Client: Which surface of the target does this nanobody cover? The target is a (2Fe-2S) ferredoxin domain-containing protein from Oscillatoriales.

Target sequence: MTSDSEHQILICQNRTCRQQGSAQVLANGLANFKALSISDWTIRGTGCLGHCGSGPMILILPEEICCDRVQPEDISSLIQLVLLAKNKL

Starting nanobody: QVQLQESGGGSVQAGGSLRLSCVASGSVSGIEMTDWYRQAPGKQRELVAGILKSGVLMYGDFVKGRFTISRDNAKNTVYLQMDSLKPEDTAVYYCAAIARTEYGELEQYWGHGTQVTVSS

Predicted starting complex, target first:
Amino acid sequence: MTSDSEHQILICQNRTCRQQGSAQVLANGLANFKALSISDWTIRGTGCLGHCGSGPMILILPEEICCDRVQPEDISSLIQLVLLAKNKL
Amino acid sequence: QVQLQESGGGSVQAGGSLRLSCVASGSVSGIEMTDWYRQAPGKQRELVAGILKSGVLMYGDFVKGRFTISRDNAKNTVYLQMDSLKPEDTAVYYCAAIARTEYGELEQYWGHGTQVTVSS
């Protein structure tokens, strides 16, 4: 799936997060990833991230960054900004 | 061009609180994200908290529940409220921002850092 040095975006698909829209967040993230053709990122669904009730939840690895209440329209900018923040210019 | 100035660092006993401030100046309308990083001696720099222009909040997993990021757009200031401080929180805290240029490119800017020291 991924190597130790690759970036992962884990989007919670637990029942609570799905009720808050995380299935659409995952779908939009996958579409954005395909459009950007970024090969060193992995976007996937995952189980509970420990912040149920504050969904849709995202965990960004390897940095271990938790993002709460991420809406489907936010995921594109979130990916771009996190990528830039990780890559020092 | 964005300039960032941190303040509010200092020394506190474990269990105490501090509030850091990051004031942005220059081309502030282009800021897409403002965040706090920290770096302790011998450790890698790590994200503490961030706030996107949209209002999305980000926190490092180690912070959960203890720190709160907020923003006052009228003052171009982002705050980090740090409660329940632990000696492990001792580090230099840096404000950073990513801003979109006139030509649509994203650029990252950094403050000078402010020292936070938590005594046991």

Consultant: It covers a strand and a neighbouring helical face. Every structure and effect here is computed rather than measured, by comparing predicted interfaces. Numbering is sequential along each chain, with no antibody scheme.

On the target's strand, binder Tyr59 and Asp61 make backbone hydrogen bonds with Cys66 and Glu64, while binder Leu47 and Met58 rest against Ile65. On the helical face, binder Glu32, Met33, Leu52 and Ile98 gather around target Leu81. This design is our first reference, and any candidate that beats the reference replaces it.

Client: True or false: swapping valine 56 to asparagine makes it bind less tightly than the reference.

Consultant: True, it is predicted to bind less tightly. Val56, in CDR2, lies against target Asp74. Asparagine is similar in size but polar, and this candidate has no reliable placement on the target, so its new contacts are unknown.

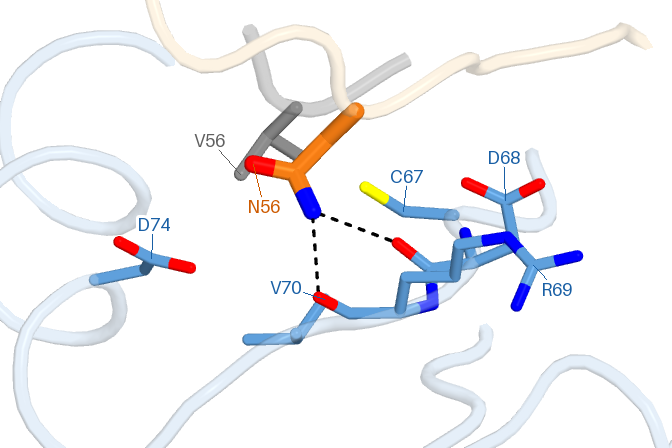
Valine 56 to asparagine near target Asp68, Arg69 and Asp74, with the old side chain gray, the new one orange and target residues blue. Only one of the repeated predictions is pictured each time, with dashes for its possible hydrogen bonds; the text follows the consensus of the predictions, so the two can differ.

Client: Is the candidate with serine 54 to glycine and leucine 106 to phenylalanine a better binder?

Consultant: No, it is predicted to be poorer. Ser54 in CDR2 only grazes target Asp74, while Leu106 in CDR3 sits against target Leu84. Glycine may loosen the loop, or the ring may fit badly, but the binding position is uncertain and neither swap is isolated.

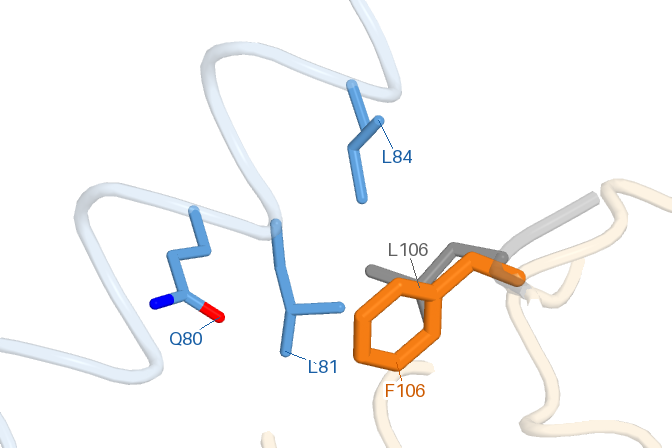
Leucine 106 to phenylalanine, with target Gln80, Leu81 and Leu84.

Client: What is your verdict on valine 56 to serine with methionine 58 to tyrosine?

Consultant: Very unfavourable; predicted binding drops sharply, and no dependable complex emerges. Besides Val56's contact with target Asp74, this puts at risk Met58's fit against target Ile65 and Cys67. A stiff ring may be a poor substitute for flexible methionine, though either swap could be responsible.

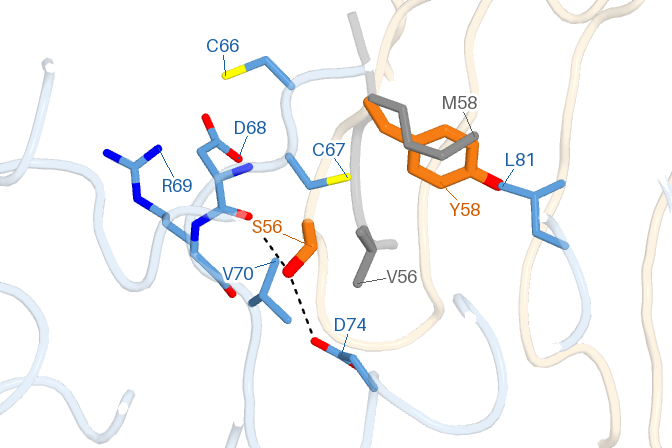
Methionine 58 to tyrosine and valine 56 to serine, with target Cys66, Cys67, Asp74 and Leu81.

Client: True or false: leucine 52 to aspartate with tyrosine 59 to aspartate loosens binding.

Consultant: True, the modelled binding is weaker. Leu52, in CDR2, covers target Leu78 and Leu81, and Tyr59's backbone pairs with target Cys66. The new arrangement is unresolved, but one negative charge could face leucines and the other could approach target Asp68.

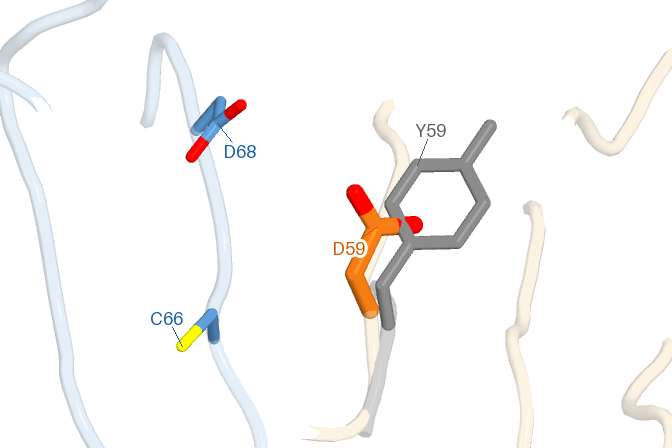
Tyrosine 59 to aspartate, laid onto the earlier design's pose, with target Cys66 and Asp68.

Client: Do leucine 52 to arginine and tyrosine 59 to histidine make a better binder?

Consultant: No, a far poorer one in the prediction, with no settled position. Arginine brings a bulky charge to the target leucines that Leu52 covers. Histidine could in principle keep the backbone bond to target Cys66, but its effect cannot be separated out.

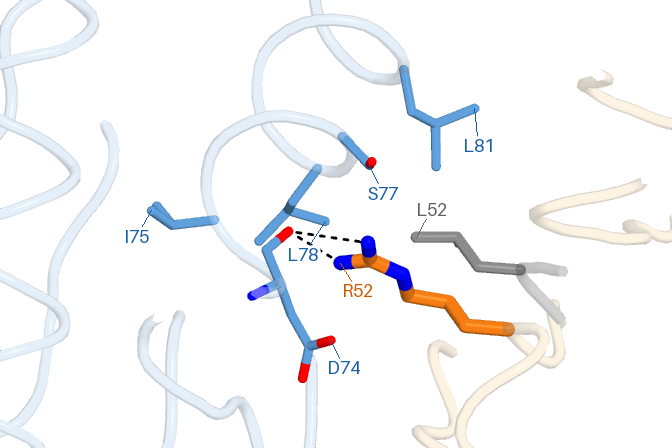
Leucine 52 to arginine, with target Asp74, Leu78 and Leu81.

Client: How do you judge tyrosine 59 to asparagine with leucine 106 to lysine?

Consultant: Unfavourable; computed binding goes down. The binder gives up a ring beside the target's strand and puts a charge where Leu106 meets target Leu84. Either could cost nonpolar contact, but the model is too uncertain to show it.

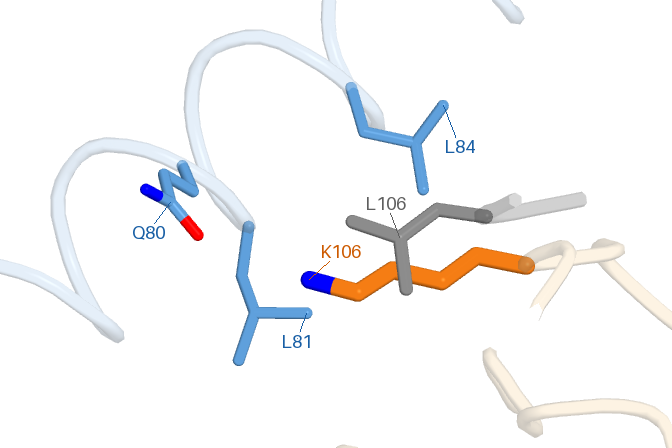
Leucine 106 to lysine, with target Gln80, Leu81 and Leu84.

Client: True or false: leucine 52 to asparagine alone weakens binding.

Consultant: True, and the predicted loss is large. No trustworthy complex remains, but this swap stands alone. Asparagine is roughly leucine's size, so I infer that a nonpolar surface matters opposite target Leu78 and Leu81.

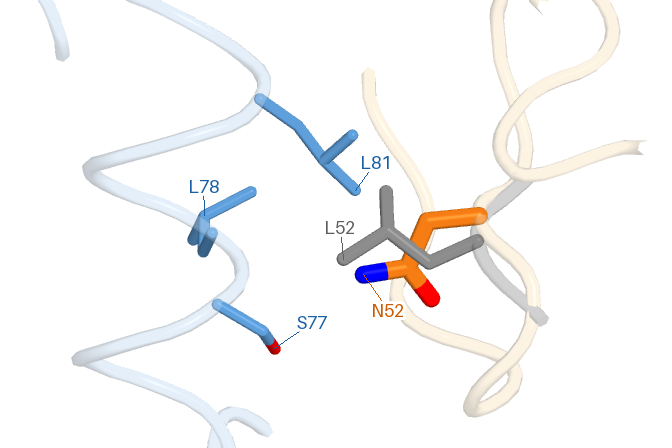
Leucine 52 to asparagine, with target Ser77, Leu78 and Leu81.

Client: Does methionine 33 to lysine give a better binder?

Consultant: Yes, it is predicted to be better, and it becomes the reference. Like methionine, Lys33 in CDR1 lies against target Leu81, and binder Leu106 now also reaches target Gln80. Lysine's long carbon chain can cover a leucine while its charged tip stays in water. No salt bridge appears, so the contacts explain the gain only partly.

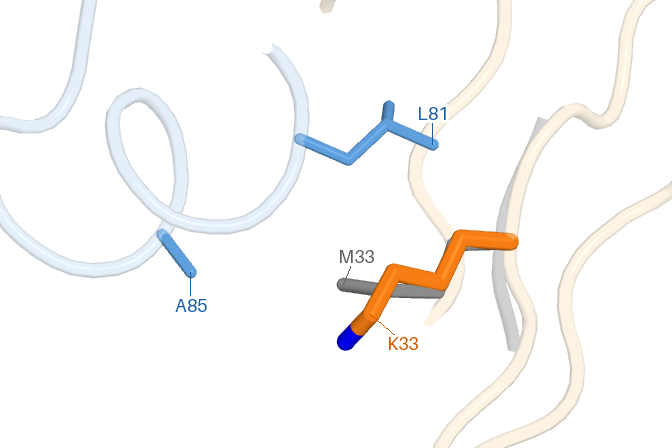
Methionine 33 to lysine, with target Leu81 and Ala85.

Client: What verdict goes to lysine 33 to alanine with serine 54 to glycine?

Consultant: Strongly unfavourable; expected binding falls steeply, with no clear docking position. Alanine may be too short to replace Lys33 against target Leu81, and glycine removes the light touch on target Asp74. The blame cannot be divided.

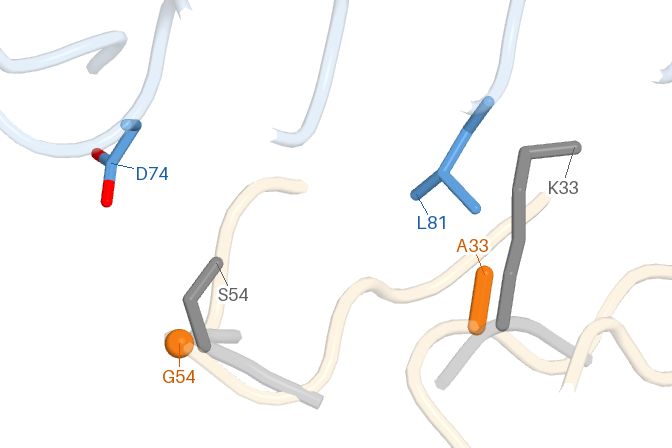
Lysine 33 to alanine and serine 54 to glycine, with target Asp74 and Leu81.

Client: True or false: lysine 33 to glutamate binds less tightly than the reference.

Consultant: True, according to the prediction. Glu33 only brushes target Leu81, binder Glu32 loses that leucine, and binder Met58 loses the contact it has with target Leu78 in the reference. A shorter carbon chain and a second negative charge beside Glu32 plausibly unsettle the loop.

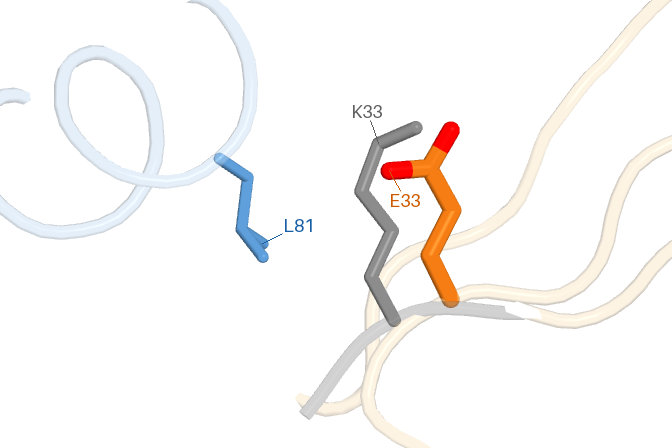
Lysine 33 to glutamate, with target Leu81.

Client: Is the valine 56 to tryptophan version the better binder?

Consultant: No, it is modelled as much poorer. Compact Val56 fits beside target Asp74, and the large ring may crowd that spot. That is an inference, since the candidate has no convincing placement.

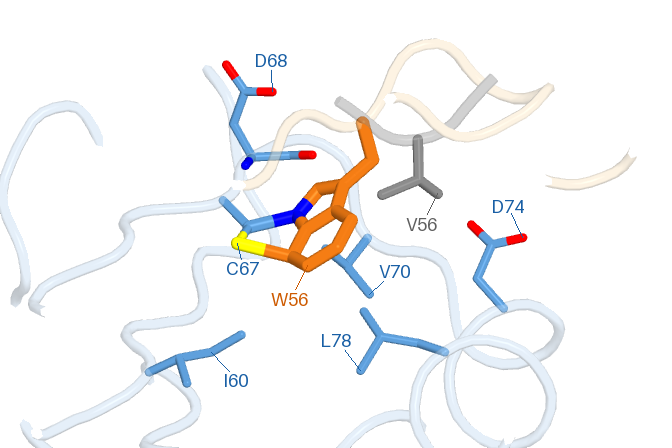
Valine 56 to tryptophan, with target Cys67, Asp68, Val70, Asp74 and Leu78.

Client: Your verdict on lysine 33 to glutamine with serine 54 to glycine?

Consultant: Very unfavourable; predicted binding drops a long way, and the new contacts are unknown. Glutamine offers target Leu81 less carbon chain than lysine does. However, every candidate with Gly54 so far loses, always with another swap present, so the glycine is equally suspect.

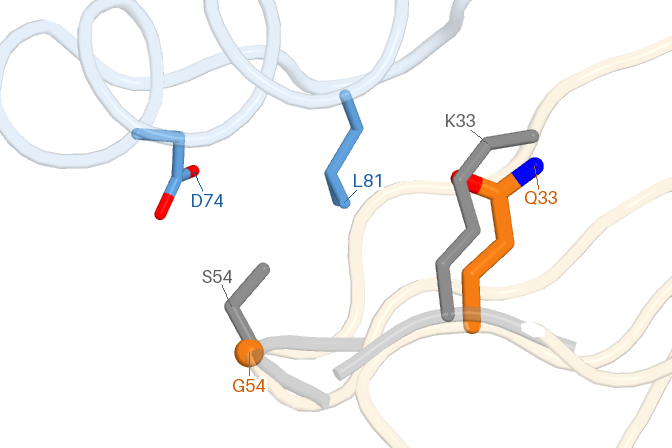
Lysine 33 to glutamine and serine 54 to glycine, with target Asp74 and Leu81.

Client: True or false: leucine 52 to phenylalanine with isoleucine 98 to threonine reduces binding.

Consultant: True, the computed binding is lower. Phe52 still covers target Leu78 and Leu81, as a nonpolar residue might. In CDR3, Thr98 keeps target Leu81 but loses Ile98's contact with Leu84. Binder Leu106 picks up target Leu81, while binder Met58 leaves target Leu78. Thinner packing may explain the loss, though neither swap is isolated.

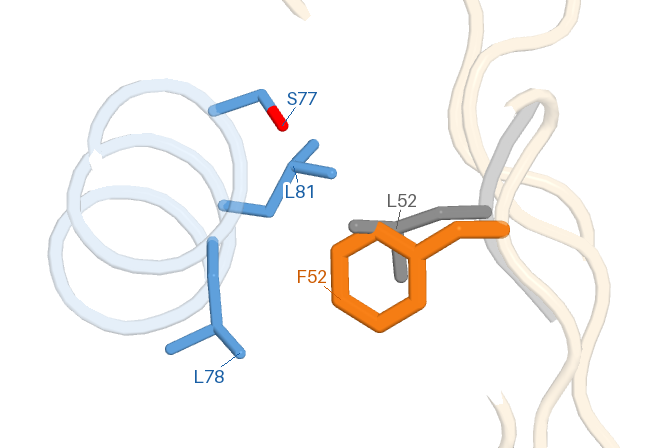
Leucine 52 to phenylalanine, with target Ser77, Leu78 and Leu81.

Client: Would leucine 52 to glutamate with tyrosine 59 to glutamate make a better binder?

Consultant: No, a far poorer one is predicted, without a reliable complex. As with the aspartates, charges replace a leucine facing target Leu78 and Leu81 and a tyrosine paired with target Cys66. Longer acidic side chains appear to be no remedy.

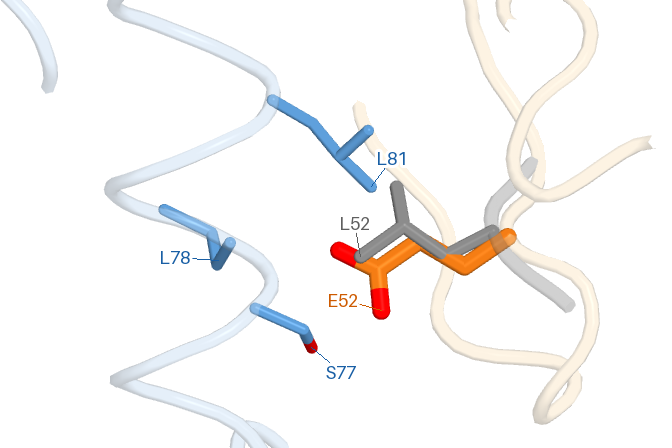
Leucine 52 to glutamate, laid onto the earlier design's pose, with target Ser77, Leu78 and Leu81.

Client: What verdict would you give valine 56 to asparagine with tyrosine 59 to tryptophan?

Consultant: Strongly favourable; predicted binding rises greatly, and this becomes the reference. Trp59 keeps the backbone bond to target Cys66 and spreads its broad ring against target His51, Met57, Cys66 and Asp68. Asn56 trades valine's contact with target Asp74 for hydrogen bonds to the backbone of target Asp68 and Arg69, and binder Leu57 adds a backbone hydrogen bond to that Asp68. Meanwhile, binder Leu52 lets go of target Leu78, and binder Leu106 of target Leu84.

Asn56 alone loses in the starting design, so its value seems to depend on context. Trp59 may hold the loop where asparagine can bond, but Lys33 is now present too, and tryptophan is never tried alone.

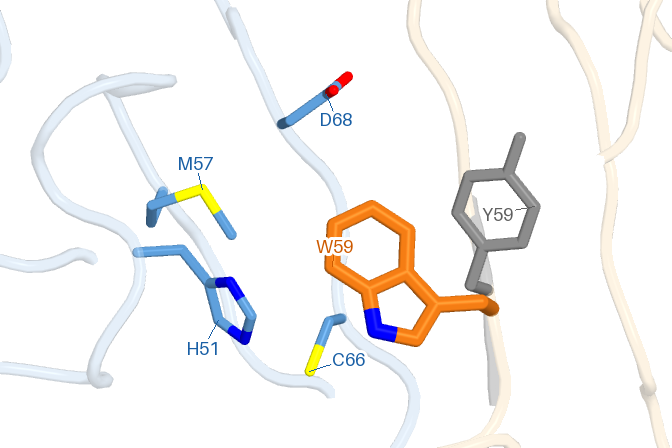
Tyrosine 59 to tryptophan, with target His51, Met57, Cys66 and Asp68.

Client: True or false: serine 54 to threonine with glutamine 108 to phenylalanine binds less tightly than the reference.

Consultant: False; it is predicted to bind more tightly, and both swaps are kept. Thr54 skims target Asp74, just as serine does. In CDR3, Gln108 hardly reaches target Lys88, whereas Phe108 rests against Ala85 and Lys88, where a small residue and a long carbon chain can suit a ring. Binder Asn56 now leans on target Arg69 instead of bonding to its backbone, and binder Leu52 leaves target Leu81. The ring looks the likelier contributor, but the swaps come together.

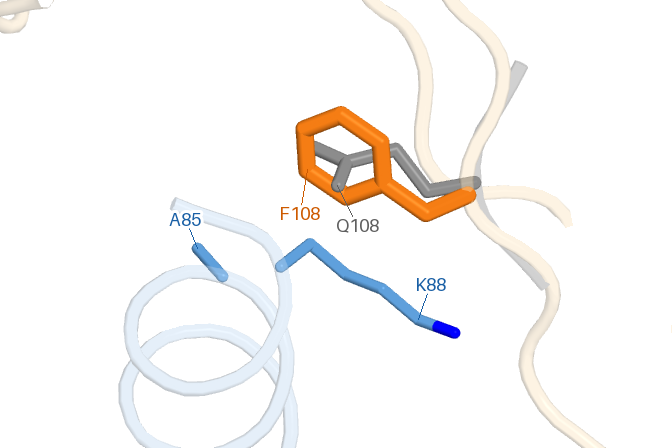
Glutamine 108 to phenylalanine, with target Ala85 and Lys88.

Client: Which design is best overall?

Consultant: That last candidate, which carries Lys33, Thr54, Asn56, Trp59 and Phe108. It is predicted to bind far better than the start, and its interface is modelled with confidence.

Final sequence: QVQLQESGGGSVQAGGSLRLSCVASGSVSGIEKTDWYRQAPGKQRELVAGILKTGNLMWGDFVKGRFTISRDNAKNTVYLQMDSLKPEDTAVYYCAAIARTEYGELEFYWGHGTQVTVSS

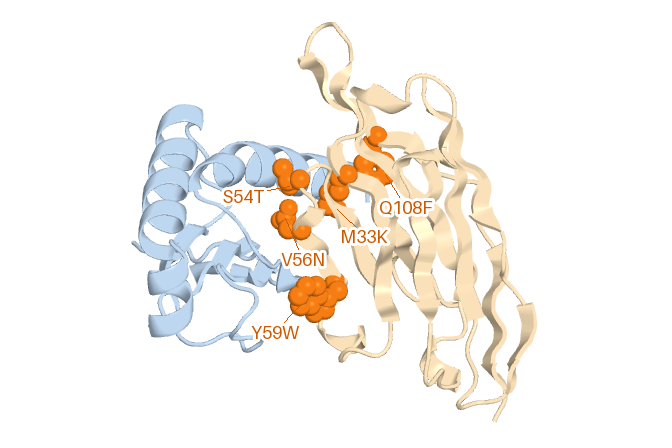
The whole final complex, with the target pale blue, the binder pale orange and side chains that differ from the start as orange spheres.

Client: So what does this target want from a binder?

Consultant: The predictions favour backbone pairing along target Glu64 to Asp68, through binder Asp61, Trp59 and Leu57. Side chains reinforce it: flexible Met58 against target Ile65, Cys67 and Leu78, and a broad aromatic at 59 reaching target His51 and Met57, accompanied by a small hydrogen-bonding residue at 56.

On the helical face, they favour nonpolar cover: lysine's long chain at 33 over target Leu81, aliphatic residues at 98 and 106 around target Gln80 to Leu84, and a ring at 108 by target Ala85 and Lys88. Framework Tyr37 and Trp110 also meet target Leu89.

They disfavour glutamate at 33, tryptophan at 56, and polar or charged residues at 52, although Leu52's original contacts are gone by the final design. Glycine at 54 and smaller or acidic residues at 59 also look best avoided, on the weaker evidence of paired swaps.